Interviewer: What surface does this minibinder cover on its target, a PadR family transcriptional regulator from Bacillota?

The target is: MIDTQLMKGILEGCVLSVIAEHETYGYEILQRLTESGFTELGEGTMYPVLTRLEKNGCIQCRKEKSPLGPIRKYYSVTDAGAKHLKEFCESYKSITESAKKILKMEE

The starting binder is: GLTPAEQNAEDLEDAELTLENVEILLGEVKSHRERDRLAGELTRARRRKYARQIRRAKAVIRELRAEIRRLRAQ

Predicted starting complex, target first:
Amino acid sequence: MIDTQLMKGILEGCVLSVIAEHETYGYEILQRLTESGFTELGEGTMYPVLTRLEKNGCIQCRKEKSPLGPIRKYYSVTDAGAKHLKEFCESYKSITESAKKILKMEE
Amino acid sequence: GLTPAEQNAEDLEDAELTLENVEILLGEVKSHRERDRLAGELTRARRRKYARQIRRAKAVIRELRAEIRRLRAQ
Repeated sequence: MIDTQLMKGILEGCVLSVIAEHETYGYEILQRLTESGFTELGEGTMYPVLTRLEKNGCIQCRKEKSPLGPIRKYYSVTDAGAKHLKEFCESYKSITESAKKILKMEE
Repeated sequence: GLTPAEQNAEDLEDAELTLENVEILLGEVKSHRERDRLAGELTRARRRKYARQIRRAKAVIRELRAEIRRLRAQ
């Protein structure tokens, strides 16, 4: 879908930003993104993003098992992830400013 | 660049890690539902929300397992 393609272009930065606020886990990330307006976001779209961020070193994880609960995988941002997030925000600002001119959305 | 076999191995590793993470999510959703139930906060709306989340997670798990089988057959 066209809106799915547009979302995928920014989703990695948004997921990374949520994790950068505080250590968190998958269910909480989904809830936070949905509450922020990503209402069409599914697990099949978000979880490959988490895999990429983990494998490229932008986030790290720890697993926790409680006596009565499931295993929970907590994510936190790395120094590389914080740098990547900063670069993403700068690029996003630049791209949206340029796109608004072409799309005639400045008014 | 990666050969086709090397790309297949990376795709398989990615799919396997993603599957593990979605299986953990499924457990997390069930845990949140049980917590709400024990606290007397499992409203009809929340029950429907959890049911939808569980169905979607299970569908993704099925798709990932099928993808892993295809990648292993190559």

Designer: It covers a helical patch bearing target Tyr27, Glu43, Tyr47, Thr51 and Lys55, plus neighbouring strands, mostly with its first helix. All structures and effects on binding here come from computation, not experiment. Each mutant is compared with the parent sequence, the best binder so far.

Interviewer: How does the binder fare with Thr18Tyr + His32Lys?

Designer: Thr18 touches target Tyr47 and Pro48 and hydrogen-bonds to Thr51; His32 bonds to target Tyr25 and touches Tyr27. The mutant ranks far worse. It cannot be placed reliably, so contacts cannot tell us which mutation is responsible.

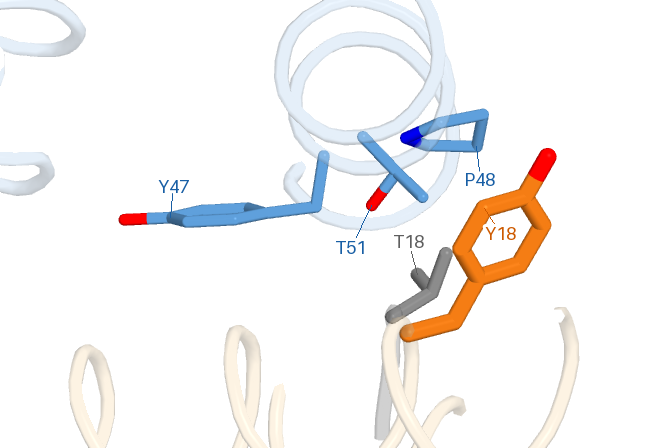
Thr18Tyr, with the old side chain gray, the new one orange, and target Tyr47, Pro48 and Thr51 blue. These views use one predicted model apiece and draw its polar contacts as dashes; some don't hold up in repeat predictions, and the text doesn't count them.

Interviewer: And Thr18Ile alone?

Designer: This removes the hydroxyl that bonds to target Thr51, and the ranking hardly moves. Isoleucine touches target Pro48 and Thr51, while binder Asn21 picks up a bond to Thr51, perhaps compensating.

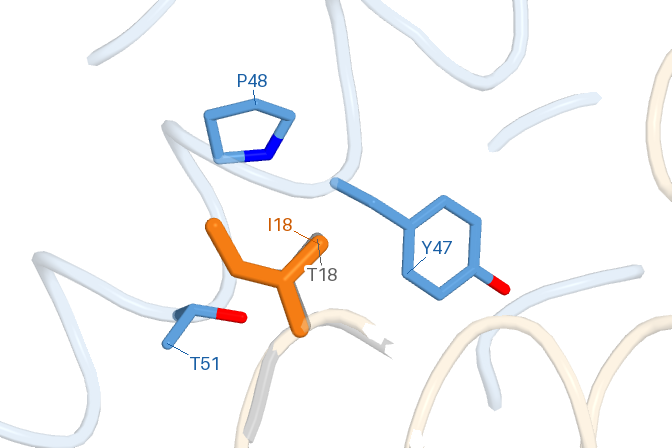
Thr18Ile beside target Tyr47, Pro48 and Thr51.

Interviewer: What about Glu13Gly + Glu28Arg?

Designer: Glu13 forms a salt bridge with target Lys55; Glu28 lies against target Tyr25 and Tyr27, bonding to the latter's backbone. The predicted loss is large, with no dependable binding geometry. Glycine may loosen the helix, or arginine may repel target Arg72.

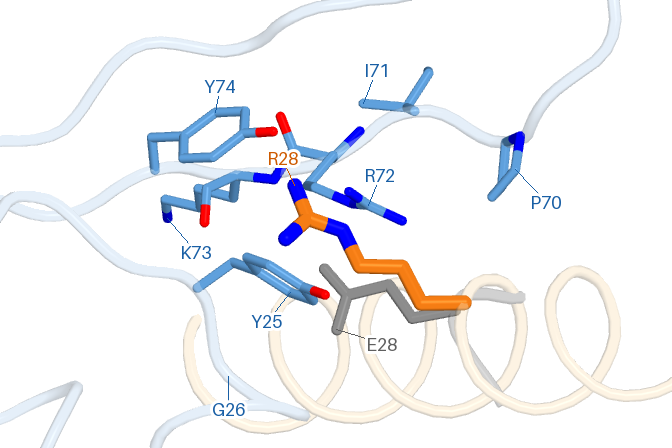
Glu28Arg overlaid on the parent's pose, near target Tyr25, Arg72 and Lys73.

Interviewer: What does Ile24Asp do?

Designer: Ile24 rests against target Ile71 and Lys73. The mutant is predicted to bind more weakly. Aspartate only grazes Lys73, suggesting that this strand needs nonpolar bulk against it.

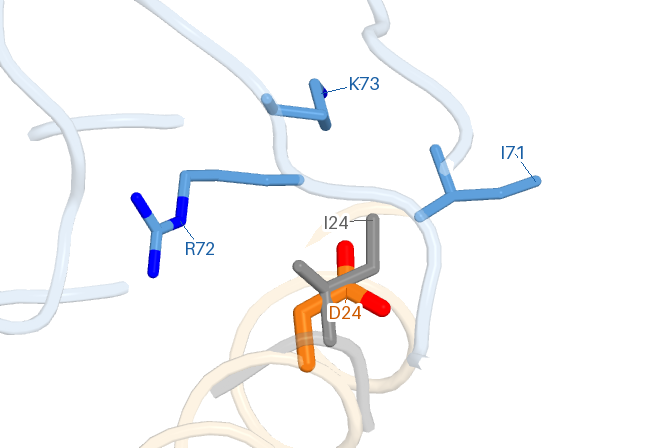
Ile24Asp beside target Ile71, Arg72 and Lys73.

Interviewer: And Arg56Asn, on the second helix?

Designer: Arg56 pairs with target Glu43. The mutant ranks level with the parent sequence. Asparagine scarcely reaches Glu43, so that salt bridge seems dispensable, or is offset by a new bond from binder Lys49 to target Tyr27.

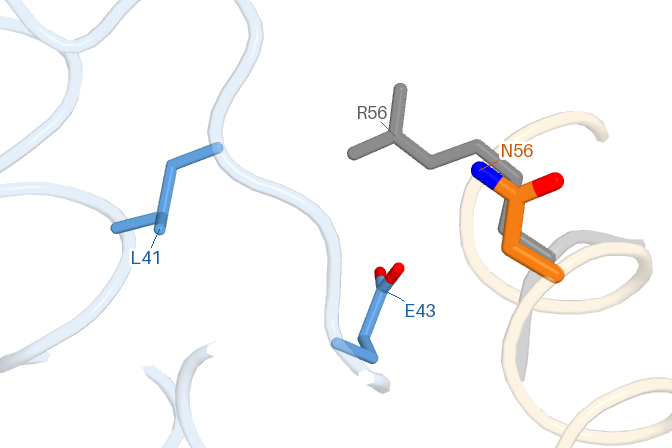
Arg56Asn beside target Leu41 and Glu43.

Interviewer: How about Leu17Met + Glu28Asp?

Designer: Leu17 touches target Thr51, and Glu28 sits against target Tyr25 and Tyr27. This is a predicted gain, and it becomes the parent sequence. Methionine spans target Thr51, Glu54 and Lys55. Aspartate keeps both tyrosines but trades the backbone bond for a salt bridge to target Arg72. Either wider packing or charge pairing could be responsible.

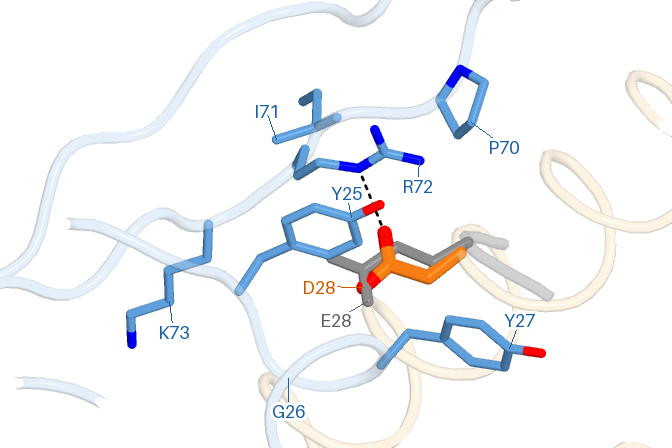
Glu28Asp among target Tyr25, Tyr27 and Arg72.

Interviewer: What happens with Tyr50Leu?

Designer: Tyr50, on the second helix, only brushes target Tyr27. The ranking is essentially unchanged. Leucine settles against that ring while binder Asp28 loses contact with it, possibly an even exchange.

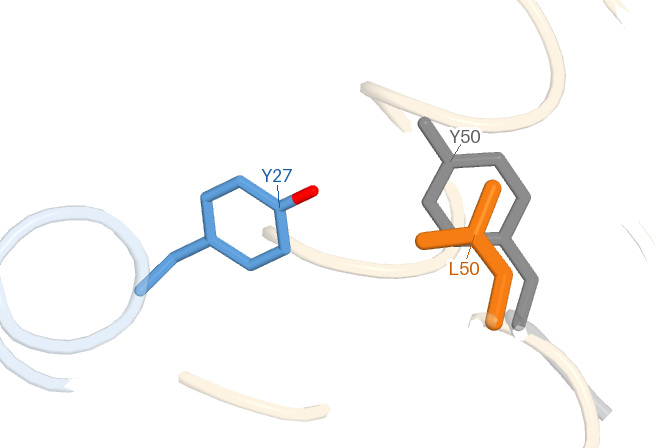
Tyr50Leu beside target Tyr27.

Interviewer: And Thr18His?

Designer: Thr18 still meets target Tyr47, Pro48 and Thr51. The mutant is inferior by the score. Histidine touches Pro48 and Thr51 but loses the hydrogen bond and the Tyr47 contact. Isoleucine loses those harmlessly, so the ring's bulk is the likelier problem.

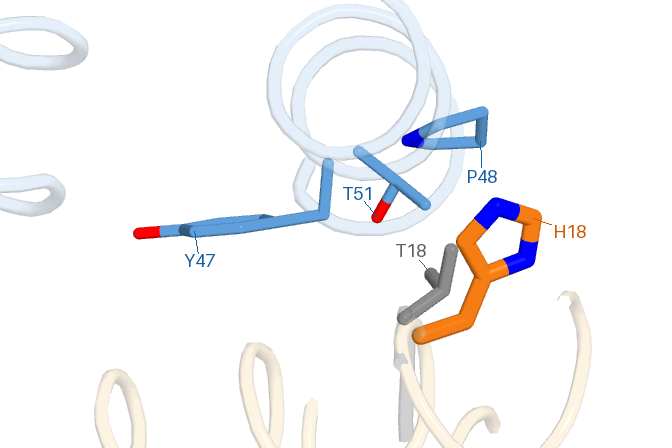
Thr18His beside target Tyr47, Pro48 and Thr51.

Interviewer: What of Ser31Glu?

Designer: Ser31 leans on target Pro70. There is no clear predicted gain or loss. Glutamate bonds to target Ser66, touches Leu68 and pairs with Arg72, but binder Arg35 now lies near that arginine, and repulsion may cancel the benefit.

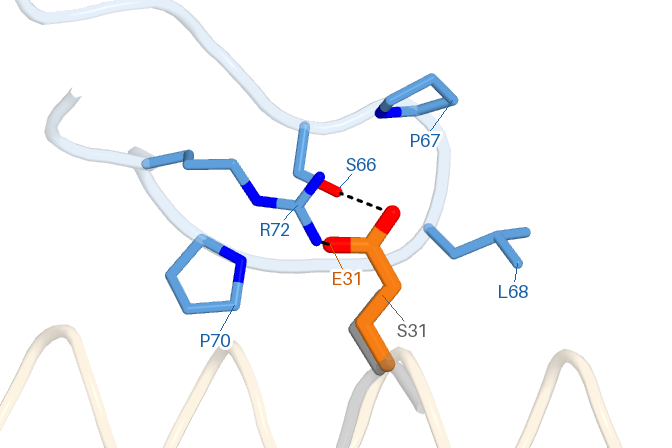
Ser31Glu among target Ser66, Leu68, Pro70 and Arg72.

Interviewer: How does Asn21Tyr compare?

Designer: Asn21 touches target Tyr47 and hydrogen-bonds to Lys73 and Tyr75. The mutant ranks worse. Tyrosine contacts all three, plus target Leu50 and Thr51, and bonds to Glu54. That wider contact apparently cannot replace the small amide's hydrogen bonds.

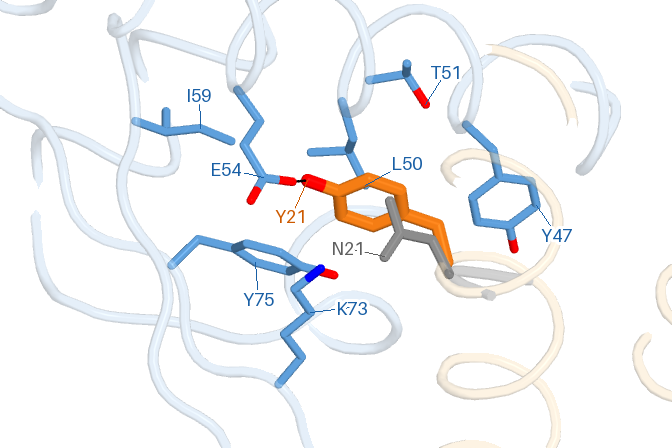
Asn21Tyr among target Tyr47, Glu54, Lys73 and Tyr75.

Interviewer: And Met17Ile + Arg35Glu?

Designer: Met17 covers target Thr51, Glu54 and Lys55; Arg35 has no lasting partner. The result is roughly a tie. Isoleucine retains Thr51 and Lys55, which may suffice, and glutamate skims target Leu68.

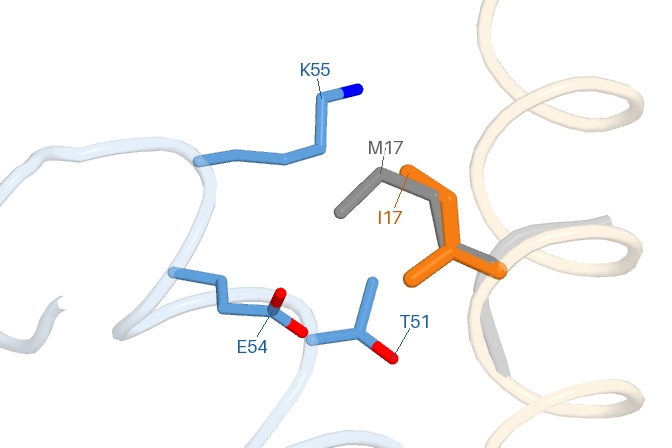
Met17Ile beside target Thr51, Glu54 and Lys55.

Interviewer: What about Gly27Tyr + Ser31Gln?

Designer: Gly27 grazes target Pro70, and Ser31 rests on it. The pair brings a predicted loss. Tyrosine lies on target Gly69 and Pro70, glutamine hardly reaches target Arg72, and binder Asp28 slips off target Tyr27. Added bulk may shift this end of the helix.

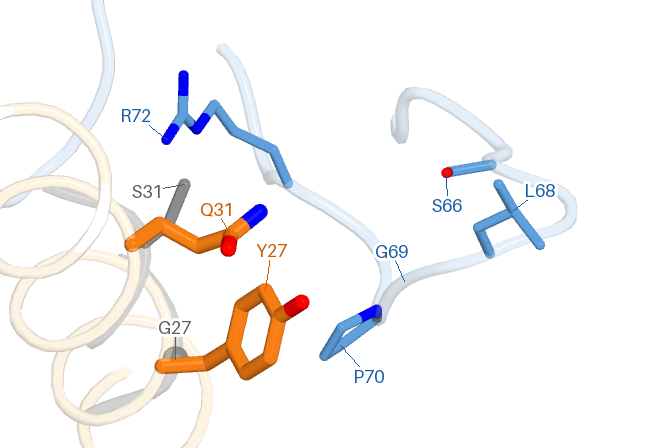
Gly27Tyr + Ser31Gln near target Gly69, Pro70 and Arg72.

Interviewer: And Asp14Ser + Ile54Ala?

Designer: Asp14 pairs with target Lys55; Ile54, on the second helix, makes no persistent target contact. The mutant is superior by the score and becomes the parent sequence. Serine hydrogen-bonds to Lys55, alanine stays off the interface, and binder Gln53 now touches and bonds to target Tyr27. The second helix may settle differently, but neither mutation can be credited alone.

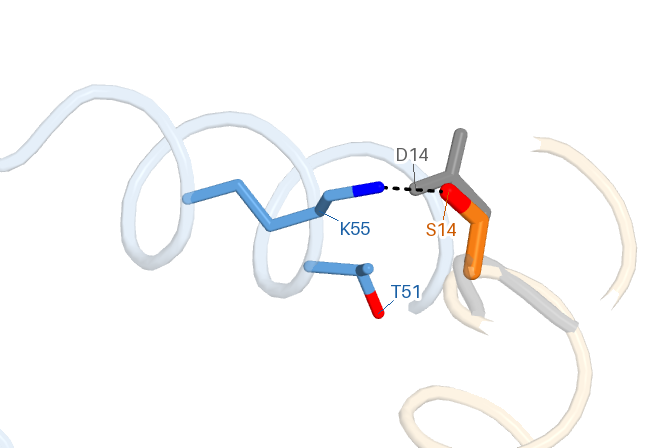
Asp14Ser beside target Thr51 and Lys55.

Interviewer: What does Leu25His do?

Designer: Leu25 sits among target Tyr27, Glu43 and Tyr47. The mutant is predicted to bind more tightly and is carried forward. Histidine keeps those contacts and adds hydrogen bonds to Glu43 and Tyr47, probably satisfying polar groups that leucine can only cover.

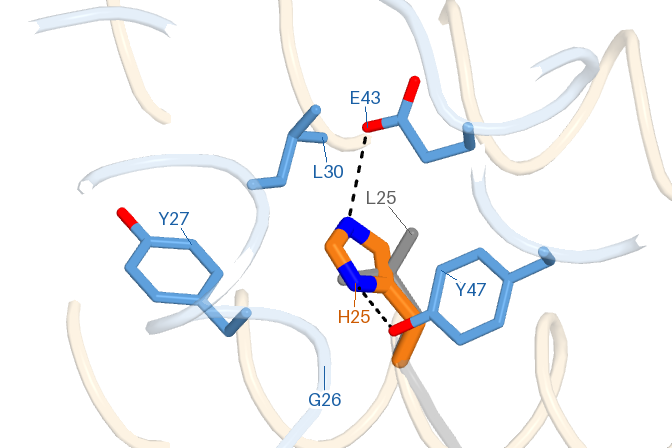
Leu25His among target Tyr27, Glu43 and Tyr47.

Interviewer: How about Thr18Leu + His25Val?

Designer: Thr18 bonds to target Thr51, and His25 to target Glu43 and Tyr47. This mutant ranks far worse. Leucine preserves threonine's packing without its bond, while valine touches only target Gly26 and Tyr47. Valine probably underfills the site, though leucine may contribute.

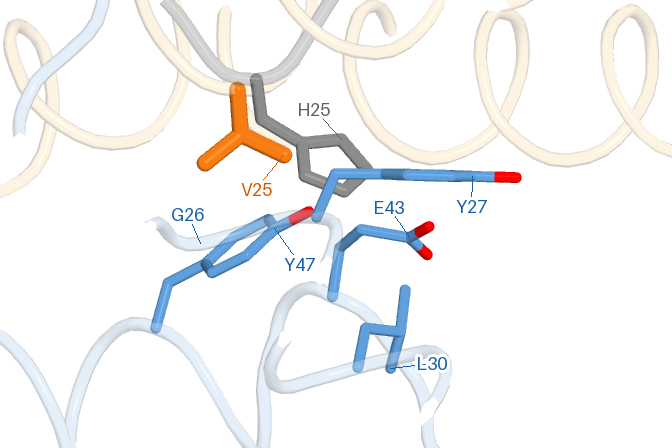
His25Val near target Gly26, Tyr27, Glu43 and Tyr47.

Interviewer: And Thr18Ile + His25Leu?

Designer: The same hydrogen-bonding residues are replaced, and binding is predicted to weaken. Isoleucine contacts target Tyr47, Pro48 and Thr51; leucine contacts target Tyr27, Leu30, Glu43 and Tyr47. Since Thr18Ile alone is neutral in the starting binder, losing histidine's bonds is the likelier cause.

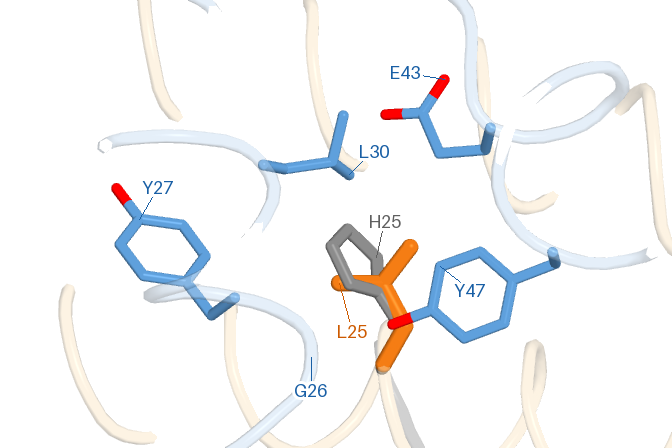
His25Leu among target Tyr27, Leu30, Glu43 and Tyr47.

Interviewer: What happens with Ile24Tyr + His32Met?

Designer: Ile24 touches target Lys73; His32 touches target Tyr25 and Tyr27, bonding to Tyr25. The ranking holds about steady. Tyrosine covers target Lys63, Ile71 and Lys73 and bonds to Lys63, while methionine keeps only Tyr27. The two effects may balance.

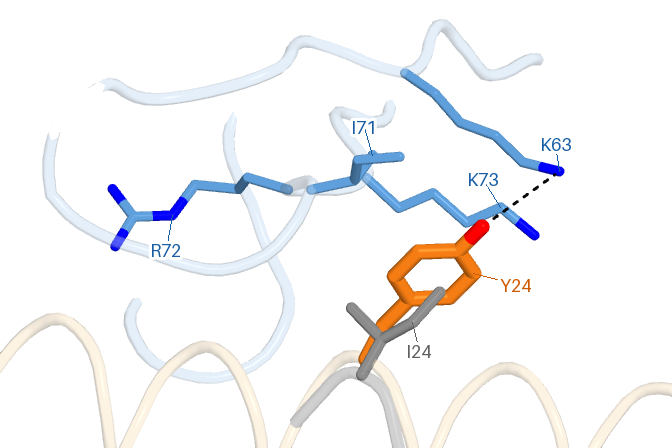
Ile24Tyr beside target Lys63, Ile71 and Lys73.

Interviewer: And Val22Ser + Gln53Ile?

Designer: Val22 presses on target Tyr47, and Gln53 touches and bonds to target Tyr27. A large predicted loss follows. Both replacements make only glancing contacts, so leaving either tyrosine less covered could explain it.

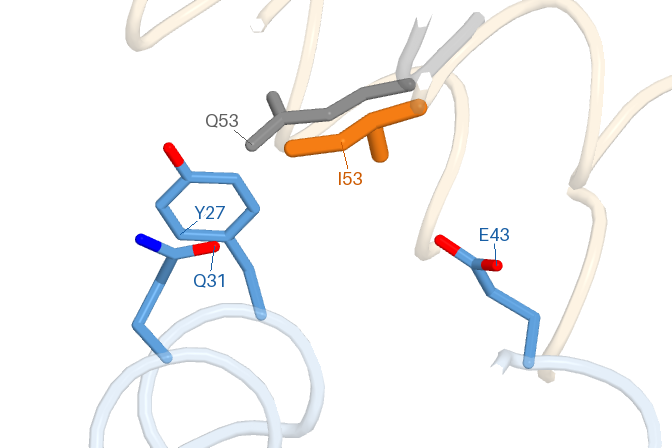
Gln53Ile near target Tyr27, Gln31 and Glu43.

Interviewer: Which design ranks best overall?

Designer: The one carrying Asp14Ser + Leu17Met + Leu25His + Glu28Asp + Ile54Ala, which ranks far better than the start and has a confidently predicted interface.

Its sequence is: GLTPAEQNAEDLESAEMTLENVEIHLGDVKSHRERDRLAGELTRARRRKYARQARRAKAVIRELRAEIRRLRAQ

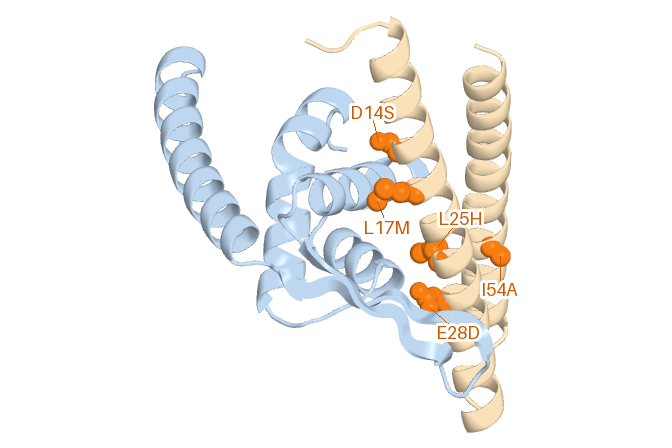
The final complex, with the target pale blue, the binder pale orange, and side chains differing from the start as orange spheres.

Interviewer: What does this target want from a binder?

Designer: The predictions favor a helix that covers target Tyr27 and Tyr47 while satisfying nearby polar groups. Binder His25 has the clearest support, bonding to target Glu43 and Tyr47. Along that face of the binder, they favor a compact threonine or isoleucine at 18, asparagine at 21 and nonpolar bulk at 24.

Paired mutations suggest, less firmly, nonpolar side chains at binder 17 and 22, aspartate at 28 facing target Arg72, and glutamine at 53 against target Tyr27. Binder Ser14 and Ala54 are favored together.

The predictions argue against rings at binder 18 and 21, aspartate at 24, a small nonpolar residue at 25, and enlarging 27 and 31 together. Extra contacts alone do not ensure a better ranking, especially when they displace well-placed hydrogen bonds.